Researcher: What surface does the binder cover on this Flavobacteriaceae thioredoxin?

The target sequence is MQTLQVHTLLKESIAEGMSYDAYLSLVATLVAEGKSTSKIPSEEMSLFTKLNYKRMLRLNKTIKIDGRDEEVIASYSKKVTWLVLVESWCGDAAQILPIVYKVAALNKNITLKIILRDENLDVMDLCLTNGARSIPKLLVINEDYEIINDFGPRPEAALKLVDDFREQYGKLTPEFKQFLQLWYNKDRGKNTVKDLLQLMV

The starting design, a minibinder, is NRKASLRAEVEDATPNASEEQQAKLRAFLEDFLAKYGDLDLKDMAEAHHKASAAFLKEQGGNMKFFAVTEMIMVVIDELMDQ

In silico complex, binder last:
């Protein structure tokens, strides 16, 4: 059961949230300036932001939702906000957010709003993953500003790959991070769509 | 021209790289293109994944080199999207 403070917080965060196009424009500006959404200057964060911008632009052009899934998405009748926490330097966010947008755009009952994790830690702390502030994180919020479902930080199939690797090797290496991005590229958003559809049942 | 696109990507990817770092990235790319640059794009992408993994290991998992090799992969993927 949510408190009145949580309802107010979610209402304010949704009102201040960016559209997908606004977020993409923000990222484009940050790339041009050699920056990231991180307030602390970091060459690594700016490089990952540039990389992630390229990933998002490619996905915007190439991802197609198949017709069966379009029918399911279009039939969803509940009015919800999909409030998504991201940061520009997060590789999983770059692979997932364009898919979330394409799904949300197929149904007027779904309003997509994007907020930055590090500017919204109070919202982030409502939706931890195994105690961690993991992003991307999507909250499904109804008209009464109640959280009724969530998704993230990765589709189930990708979480399994990550969990199996951590169990065997203890930590994620740069080589595994390359493998995970290759997995996303080969998956072409299919497992992400599959898991987003579970929010609509 | 695929090779020109990839060379441009290396030059554009990190304006703050030292001259030594930039030289290593150019050397990686030119060696890669000499061996694999004329393959079918699917085979080139697979070769790039393996070559970049080895390169990153040699460079101690350097985050700049990781970011740039991933940007190269995005360009290869974009070419395959055609």
């Amino acid at each position: 059961m949510q408190t009145l403070q949580v309802h107010t917080l979610l209402k304010e965060s949704i009102a201040e949230g960016m559209s997908y196009d606004a977020y993409l424009s923000l990222v484009a500006t940050l790339v041009a300036e050699g920056k990231s959404t991180s307030k602390i200057p970091s060459e690594e964060m700016s490089l990952f932001t540039k990389l992630n911008y390229k990933r998002m632009l490619r996905l915007n052009k190439t991802i197609k939702i198949d017709g069966r899934d379009e029918e399911v998405i279009a039939s969803y009748s509940k009015k919800v906000t999909w409030l998504v926490l991201v940061e520009s330097w997060c590789g999983d966010a770059a692979q997932i957010l364009p898919i979330v947008y394409k799904v949300a755009a197929l149904n007027k009952n779904i309003t997509l709003k994007i907020i930055l994790r590090d500017e919204n830690l109070d919202v982030m702390d409502l939706c931890l993953t195994n105690g961690a502030r993991s992003i991307p994180k999507l909250l499904v919020i109804n008209e009464d500003y109640e959280i009724i479902n969530d998704f993230g930080p990765r589709p189930e199939a990708a979480l399994k790959l990550v969990d199996d690797f951590r169990e065997q090797y203890g930590k994620l290496t740069p080589e595994f991070k390359q493998f995970l991005q290759l997995w996303y590229n080969k998956d072409r958003g299919k497992n992400t769509v599959k898991d987003l559809l579970q929010l609509m049942v | 021209n695929r090779k020109a696109s990839l060379r441009a990507e290396v030059e554009d990817a990190t304006p703050n790289a030292s001259e030594e770092q930039q030289a290593k990235l150019r050397a990686f790319l030119e060696d890669f293109l000499a061996k694999y640059g004329d393959l079918d794009l699917k085979d080139m992408a697979e070769a790039h994944h393996k070559a970049s993994a080895a390169f990153l290991k040699e460079q101690g998992g350097n985050m700049k080199f990781f970011a740039v090799t991933e940007m190269i992969m995005v360009v290869i993927d974009e070419l395959m999207d055609q």

Modeller: It covers a helical face, where the target's Leu47, Phe48 and Leu51 lie among charged and polar residues such as Lys54, Arg55, Arg58 and Gln178. All structures and binding outcomes here are computed, not measured. Each trial mutates the parent sequence, meaning the best binder so far.

Researcher: The binder's Phe66, in helix 4, rests against the target's Phe48, Lys177 and Gln178. Is phenylalanine 66 to methionine predicted to strengthen or weaken binding?

Modeller: Neither; predicted binding stays about the same, so the parent sequence stands. Methionine keeps Phe48 and trades the other partners for Pro174. The binder's Ser52 loses its hydrogen bond to the target's Gln178 while its Thr69 gains one, so the changes may cancel.

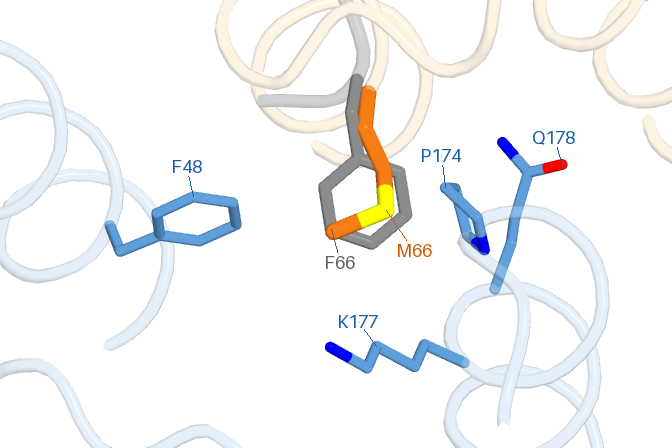
Phenylalanine 66 to methionine near Phe48, Pro174, Lys177 and Gln178, with the old side chain gray, the new one orange and target residues blue. Throughout, dashed lines are the polar contacts of just the one model drawn; the text counts only contacts that most of the models share.

Researcher: The binder's Lys64 forms a salt bridge with the target's Glu43 and touches Leu47. What would lysine 64 to isoleucine do to engagement?

Modeller: Probably nothing, by the prediction, and it is not kept. Isoleucine retains Leu47 without the salt bridge, suggesting that this charge pair is dispensable.

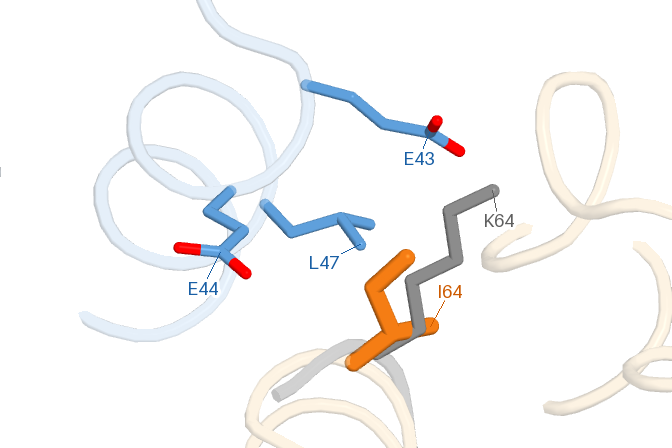
Lysine 64 to isoleucine near the target's Glu43, Glu44 and Leu47.

Researcher: The binder's Glu78, late in helix 4, lies against the target's Arg58. Does glutamate 78 to leucine favour binding or disfavour it?

Modeller: Neither, the model suggests, so glutamate stays. Leucine meets the same arginine, and the glutamate had no salt bridge to lose.

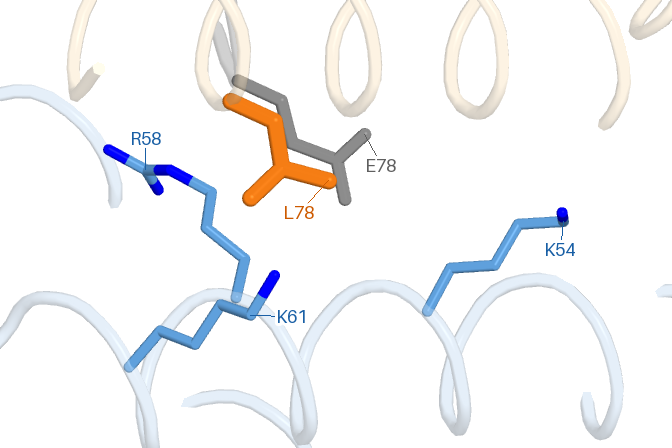
Glutamate 78 to leucine near the target's Lys54, Arg58 and Lys61.

Researcher: The binder's Met71, midway along helix 4, contacts the target's Leu47, Lys50, Leu51 and Lys54. Would methionine 71 to alanine mature affinity?

Modeller: No, predicted affinity erodes sharply, and methionine stays. Alanine reaches only Leu51, and the binder's Asp12 loses a backbone hydrogen bond to the target's Lys50. Methionine likely fills the space between the leucines and the lysines' hydrocarbon stems, which a methyl group cannot do.

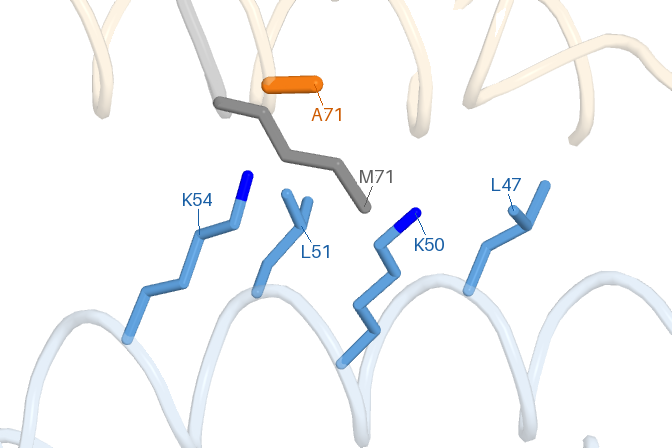
Methionine 71 to alanine near the target's Leu47, Lys50, Leu51 and Lys54.

Researcher: Back to the binder's Phe66, against the target's Phe48, Lys177 and Gln178. Is phenylalanine 66 to tyrosine expected to strengthen or weaken binding?

Modeller: It is predicted to strengthen it, and Tyr66 enters the parent sequence. The partners are unchanged, so the contacts do not explain the gain. Perhaps a ring with a polar tip suits this partly polar site, though no new hydrogen bond appears.

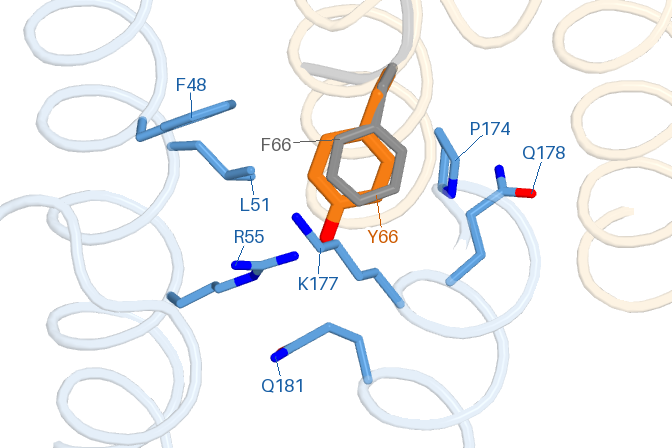
Phenylalanine 66 to tyrosine among target residues including Phe48, Lys177 and Gln178.

Researcher: With Tyr66 in place, the binder's Glu78 still touches the target's Arg58. What does glutamate 78 to leucine do to engagement now?

Modeller: Engagement is predicted to weaken, so it is dropped. Leucine still touches Arg58. Elsewhere the binder's Thr14, Leu56 and Met63 lose contacts, while its Glu9 and Asp81 gain some. The binder may settle differently, but nothing local explains why this mutation was neutral earlier.

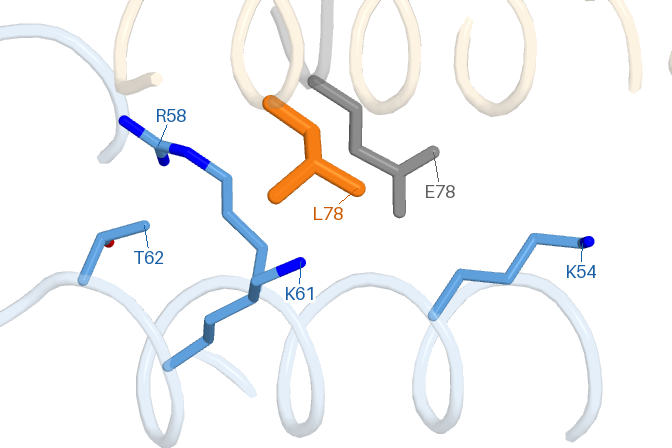
Glutamate 78 to leucine near the target's Lys54, Arg58, Lys61 and Thr62.

Researcher: The binder's Asp77 touches the target's Arg58 and hydrogen-bonds to Asn185. Does aspartate 77 to leucine favour binding or disfavour it?

Modeller: The prediction favours it, and Leu77 joins Tyr66 in the parent sequence. Leucine loses the hydrogen bond but nestles against both residues. Covering them with a nonpolar group may cost less than stripping water from a carboxylate, and leucine also suits a helix better.

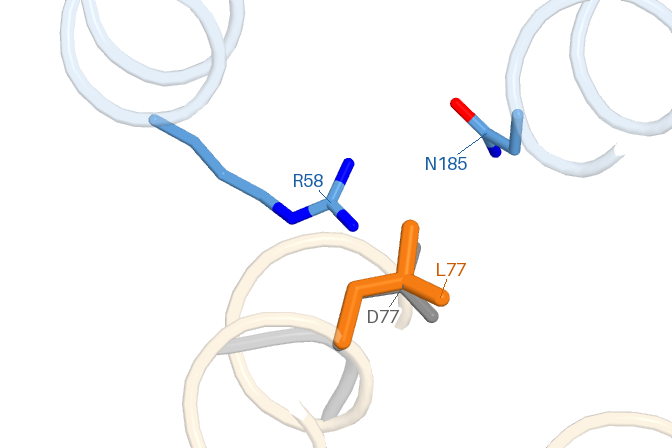
Aspartate 77 to leucine near the target's Arg58 and Asn185.

Researcher: The binder's Glu70, in helix 4, touches the target's Leu51 and forms a salt bridge with Arg55. Would glutamate 70 to asparagine count as affinity-maturing?

Modeller: No, it erodes predicted affinity, so glutamate stays. Asparagine keeps Leu51 and hydrogen-bonds to Arg55, but a neutral amide is probably a poor substitute for the opposite charge.

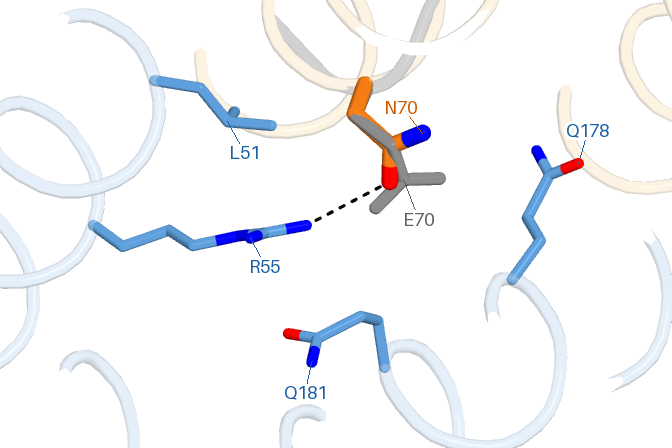
Glutamate 70 to asparagine near the target's Leu51, Arg55, Gln178 and Gln181.

Researcher: The binder's Ala53, in helix 3, only grazes the target's Glu175 and Gln178. Should alanine 53 to serine strengthen or weaken binding?

Modeller: Neither; computed binding holds level, and the parent sequence stands. Serine is just as marginal, its hydroxyl apparently finding no partner.

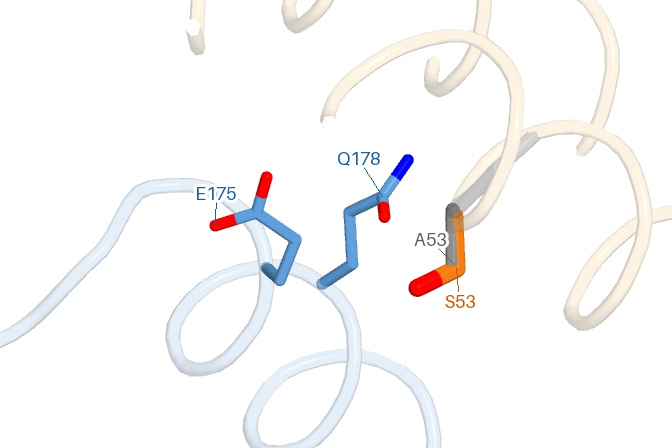
Alanine 53 to serine near the target's Glu175 and Gln178.

Researcher: From that same glancing position, what is the consequence of alanine 53 to leucine?

Modeller: No change in engagement is predicted, and it is not adopted. Leucine does reach the target's Glu175, but the binder's Leu56 loses contact with the target's Gln178, possibly offsetting that.

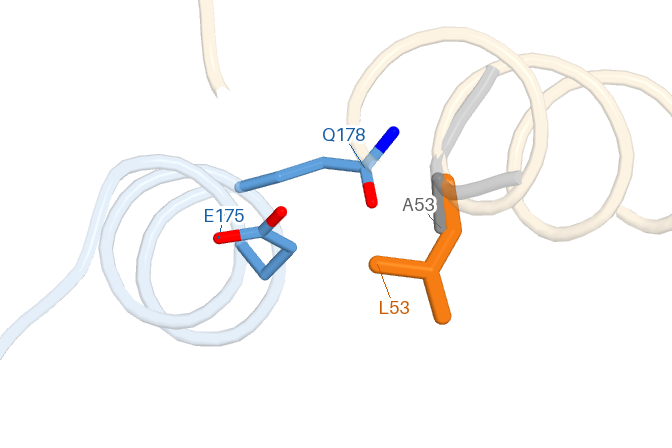
Alanine 53 to leucine near the target's Glu175 and Gln178.

Researcher: And does alanine 53 to glutamate favour binding or disfavour it?

Modeller: Neither, it seems from the prediction, so alanine stays. Glutamate hardly meets the target, though the binder's Lys57 now contacts the target's Glu175. Position 53 is probably too peripheral for these changes in size or charge to matter.

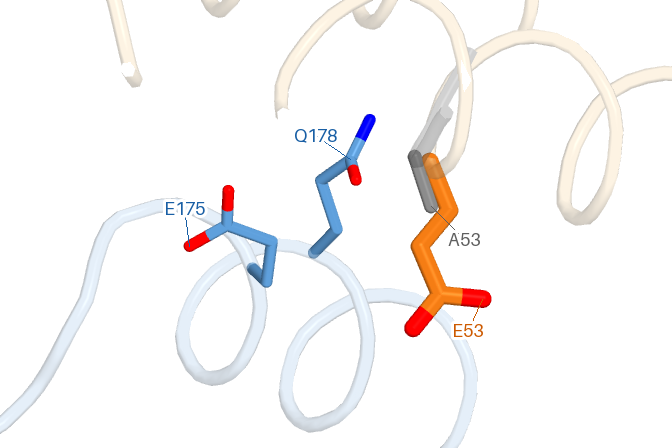
Alanine 53 to glutamate near the target's Glu175 and Gln178.

Researcher: Returning to the binder's Glu78, against the target's Arg58, would glutamate 78 to threonine mature affinity?

Modeller: No, predicted affinity stays flat, and glutamate remains. The shorter threonine only brushes Arg58, suggesting that close contact here contributes little.

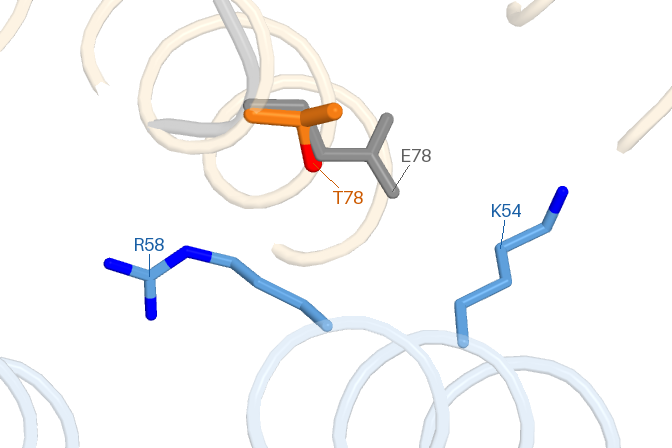
Glutamate 78 to threonine near the target's Lys54 and Arg58.

Researcher: The binder's Lys57, in helix 3, scarcely reaches the target's Glu175. Is lysine 57 to tyrosine predicted to strengthen or weaken binding?

Modeller: Neither; predicted binding is much the same, and lysine stays. Tyrosine also skims Glu175, so the ring presumably has little surface to cover.

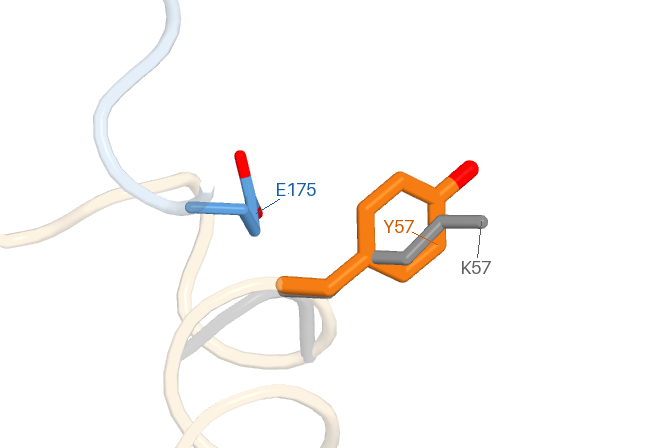
Lysine 57 to tyrosine near the target's Glu175.

Researcher: The binder's Met63, early in helix 4, sits against the target's Glu44 and Phe48. How would methionine 63 to glutamine affect engagement?

Modeller: The model expects no real change, so the parent sequence stands. Glutamine keeps both contacts, hinting that reach matters more here than hydrophobicity.

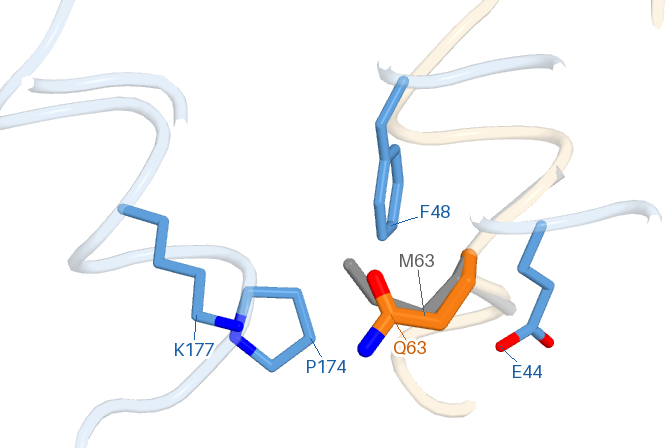
Methionine 63 to glutamine near the target's Glu44, Phe48, Pro174 and Lys177.

Researcher: The binder's Ser52, in helix 3, hydrogen-bonds to the target's Gln178. Does serine 52 to tyrosine favour binding or disfavour it?

Modeller: The prediction disfavours it, and serine stays. Tyrosine leans against Gln178 without the hydrogen bond. That bond also vanished in the neutral Met66 trial, where another replaced it, so either the uncompensated loss or the ring's bulk could be responsible.

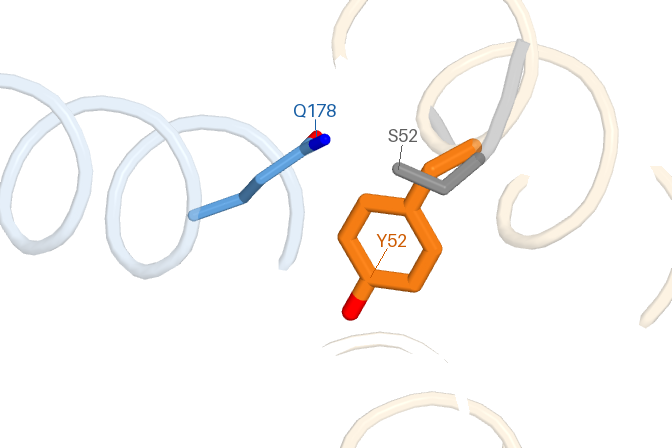
Serine 52 to tyrosine near the target's Gln178.

Researcher: The binder's Glu70 still touches the target's Leu51 and pairs with Arg55. Would glutamate 70 to lysine be affinity-maturing?

Modeller: No, predicted affinity falls steeply, and it is discarded. Lysine keeps Leu51 and hydrogen-bonds to Gln178, but the salt bridge goes, as do contacts from the binder's Thr14, Ser52 and Leu56. Alongside the asparagine result, this suggests that removing the negative charge beside Arg55 is costly and reversing it costlier.

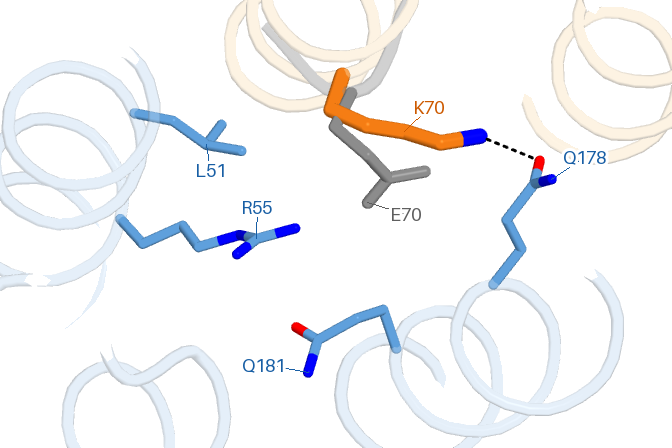
Glutamate 70 to lysine near the target's Leu51, Arg55, Gln178 and Gln181.

Researcher: Which design comes out best overall?

Modeller: The one carrying phenylalanine 66 to tyrosine and aspartate 77 to leucine. It is predicted to bind far better than the start, with a confidently modelled interface.

Its sequence is NRKASLRAEVEDATPNASEEQQAKLRAFLEDFLAKYGDLDLKDMAEAHHKASAAFLKEQGGNMKFYAVTEMIMVVILELMDQ

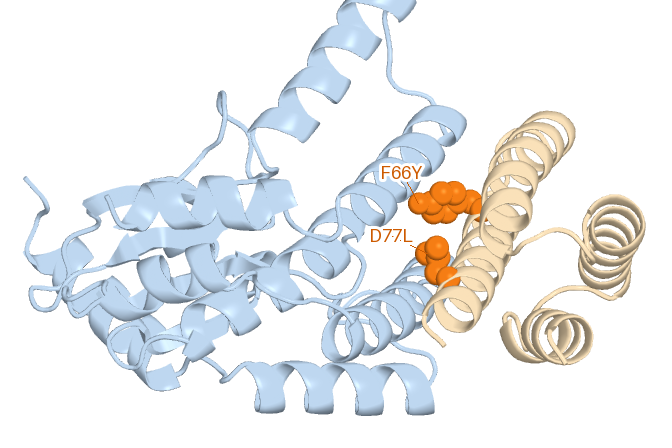
The final complex, with the target pale blue, the binder pale orange and the side chains that differ from the start as orange spheres.

Researcher: So what does this target want from a binder?

Modeller: The predictions favour an interface carried by helix 4. They call for a long nonpolar side chain at binder position 71 over the target's Leu47 and Leu51, and a negative charge at 70 facing Arg55. They prefer tyrosine at 66 against Phe48, Lys177 and Gln178, and leucine at 77 against Arg58 and Asn185. In helix 3, they favour a small hydrogen-bonding residue at 52 beside Gln178.

Binder positions 53, 57, 63 and 64 tolerate the substitutions tried without predicted gain. The changes to avoid are shrinking 71, neutralising or reversing the charge at 70, a bulky ring at 52, and leucine at 78 once Tyr66 is present.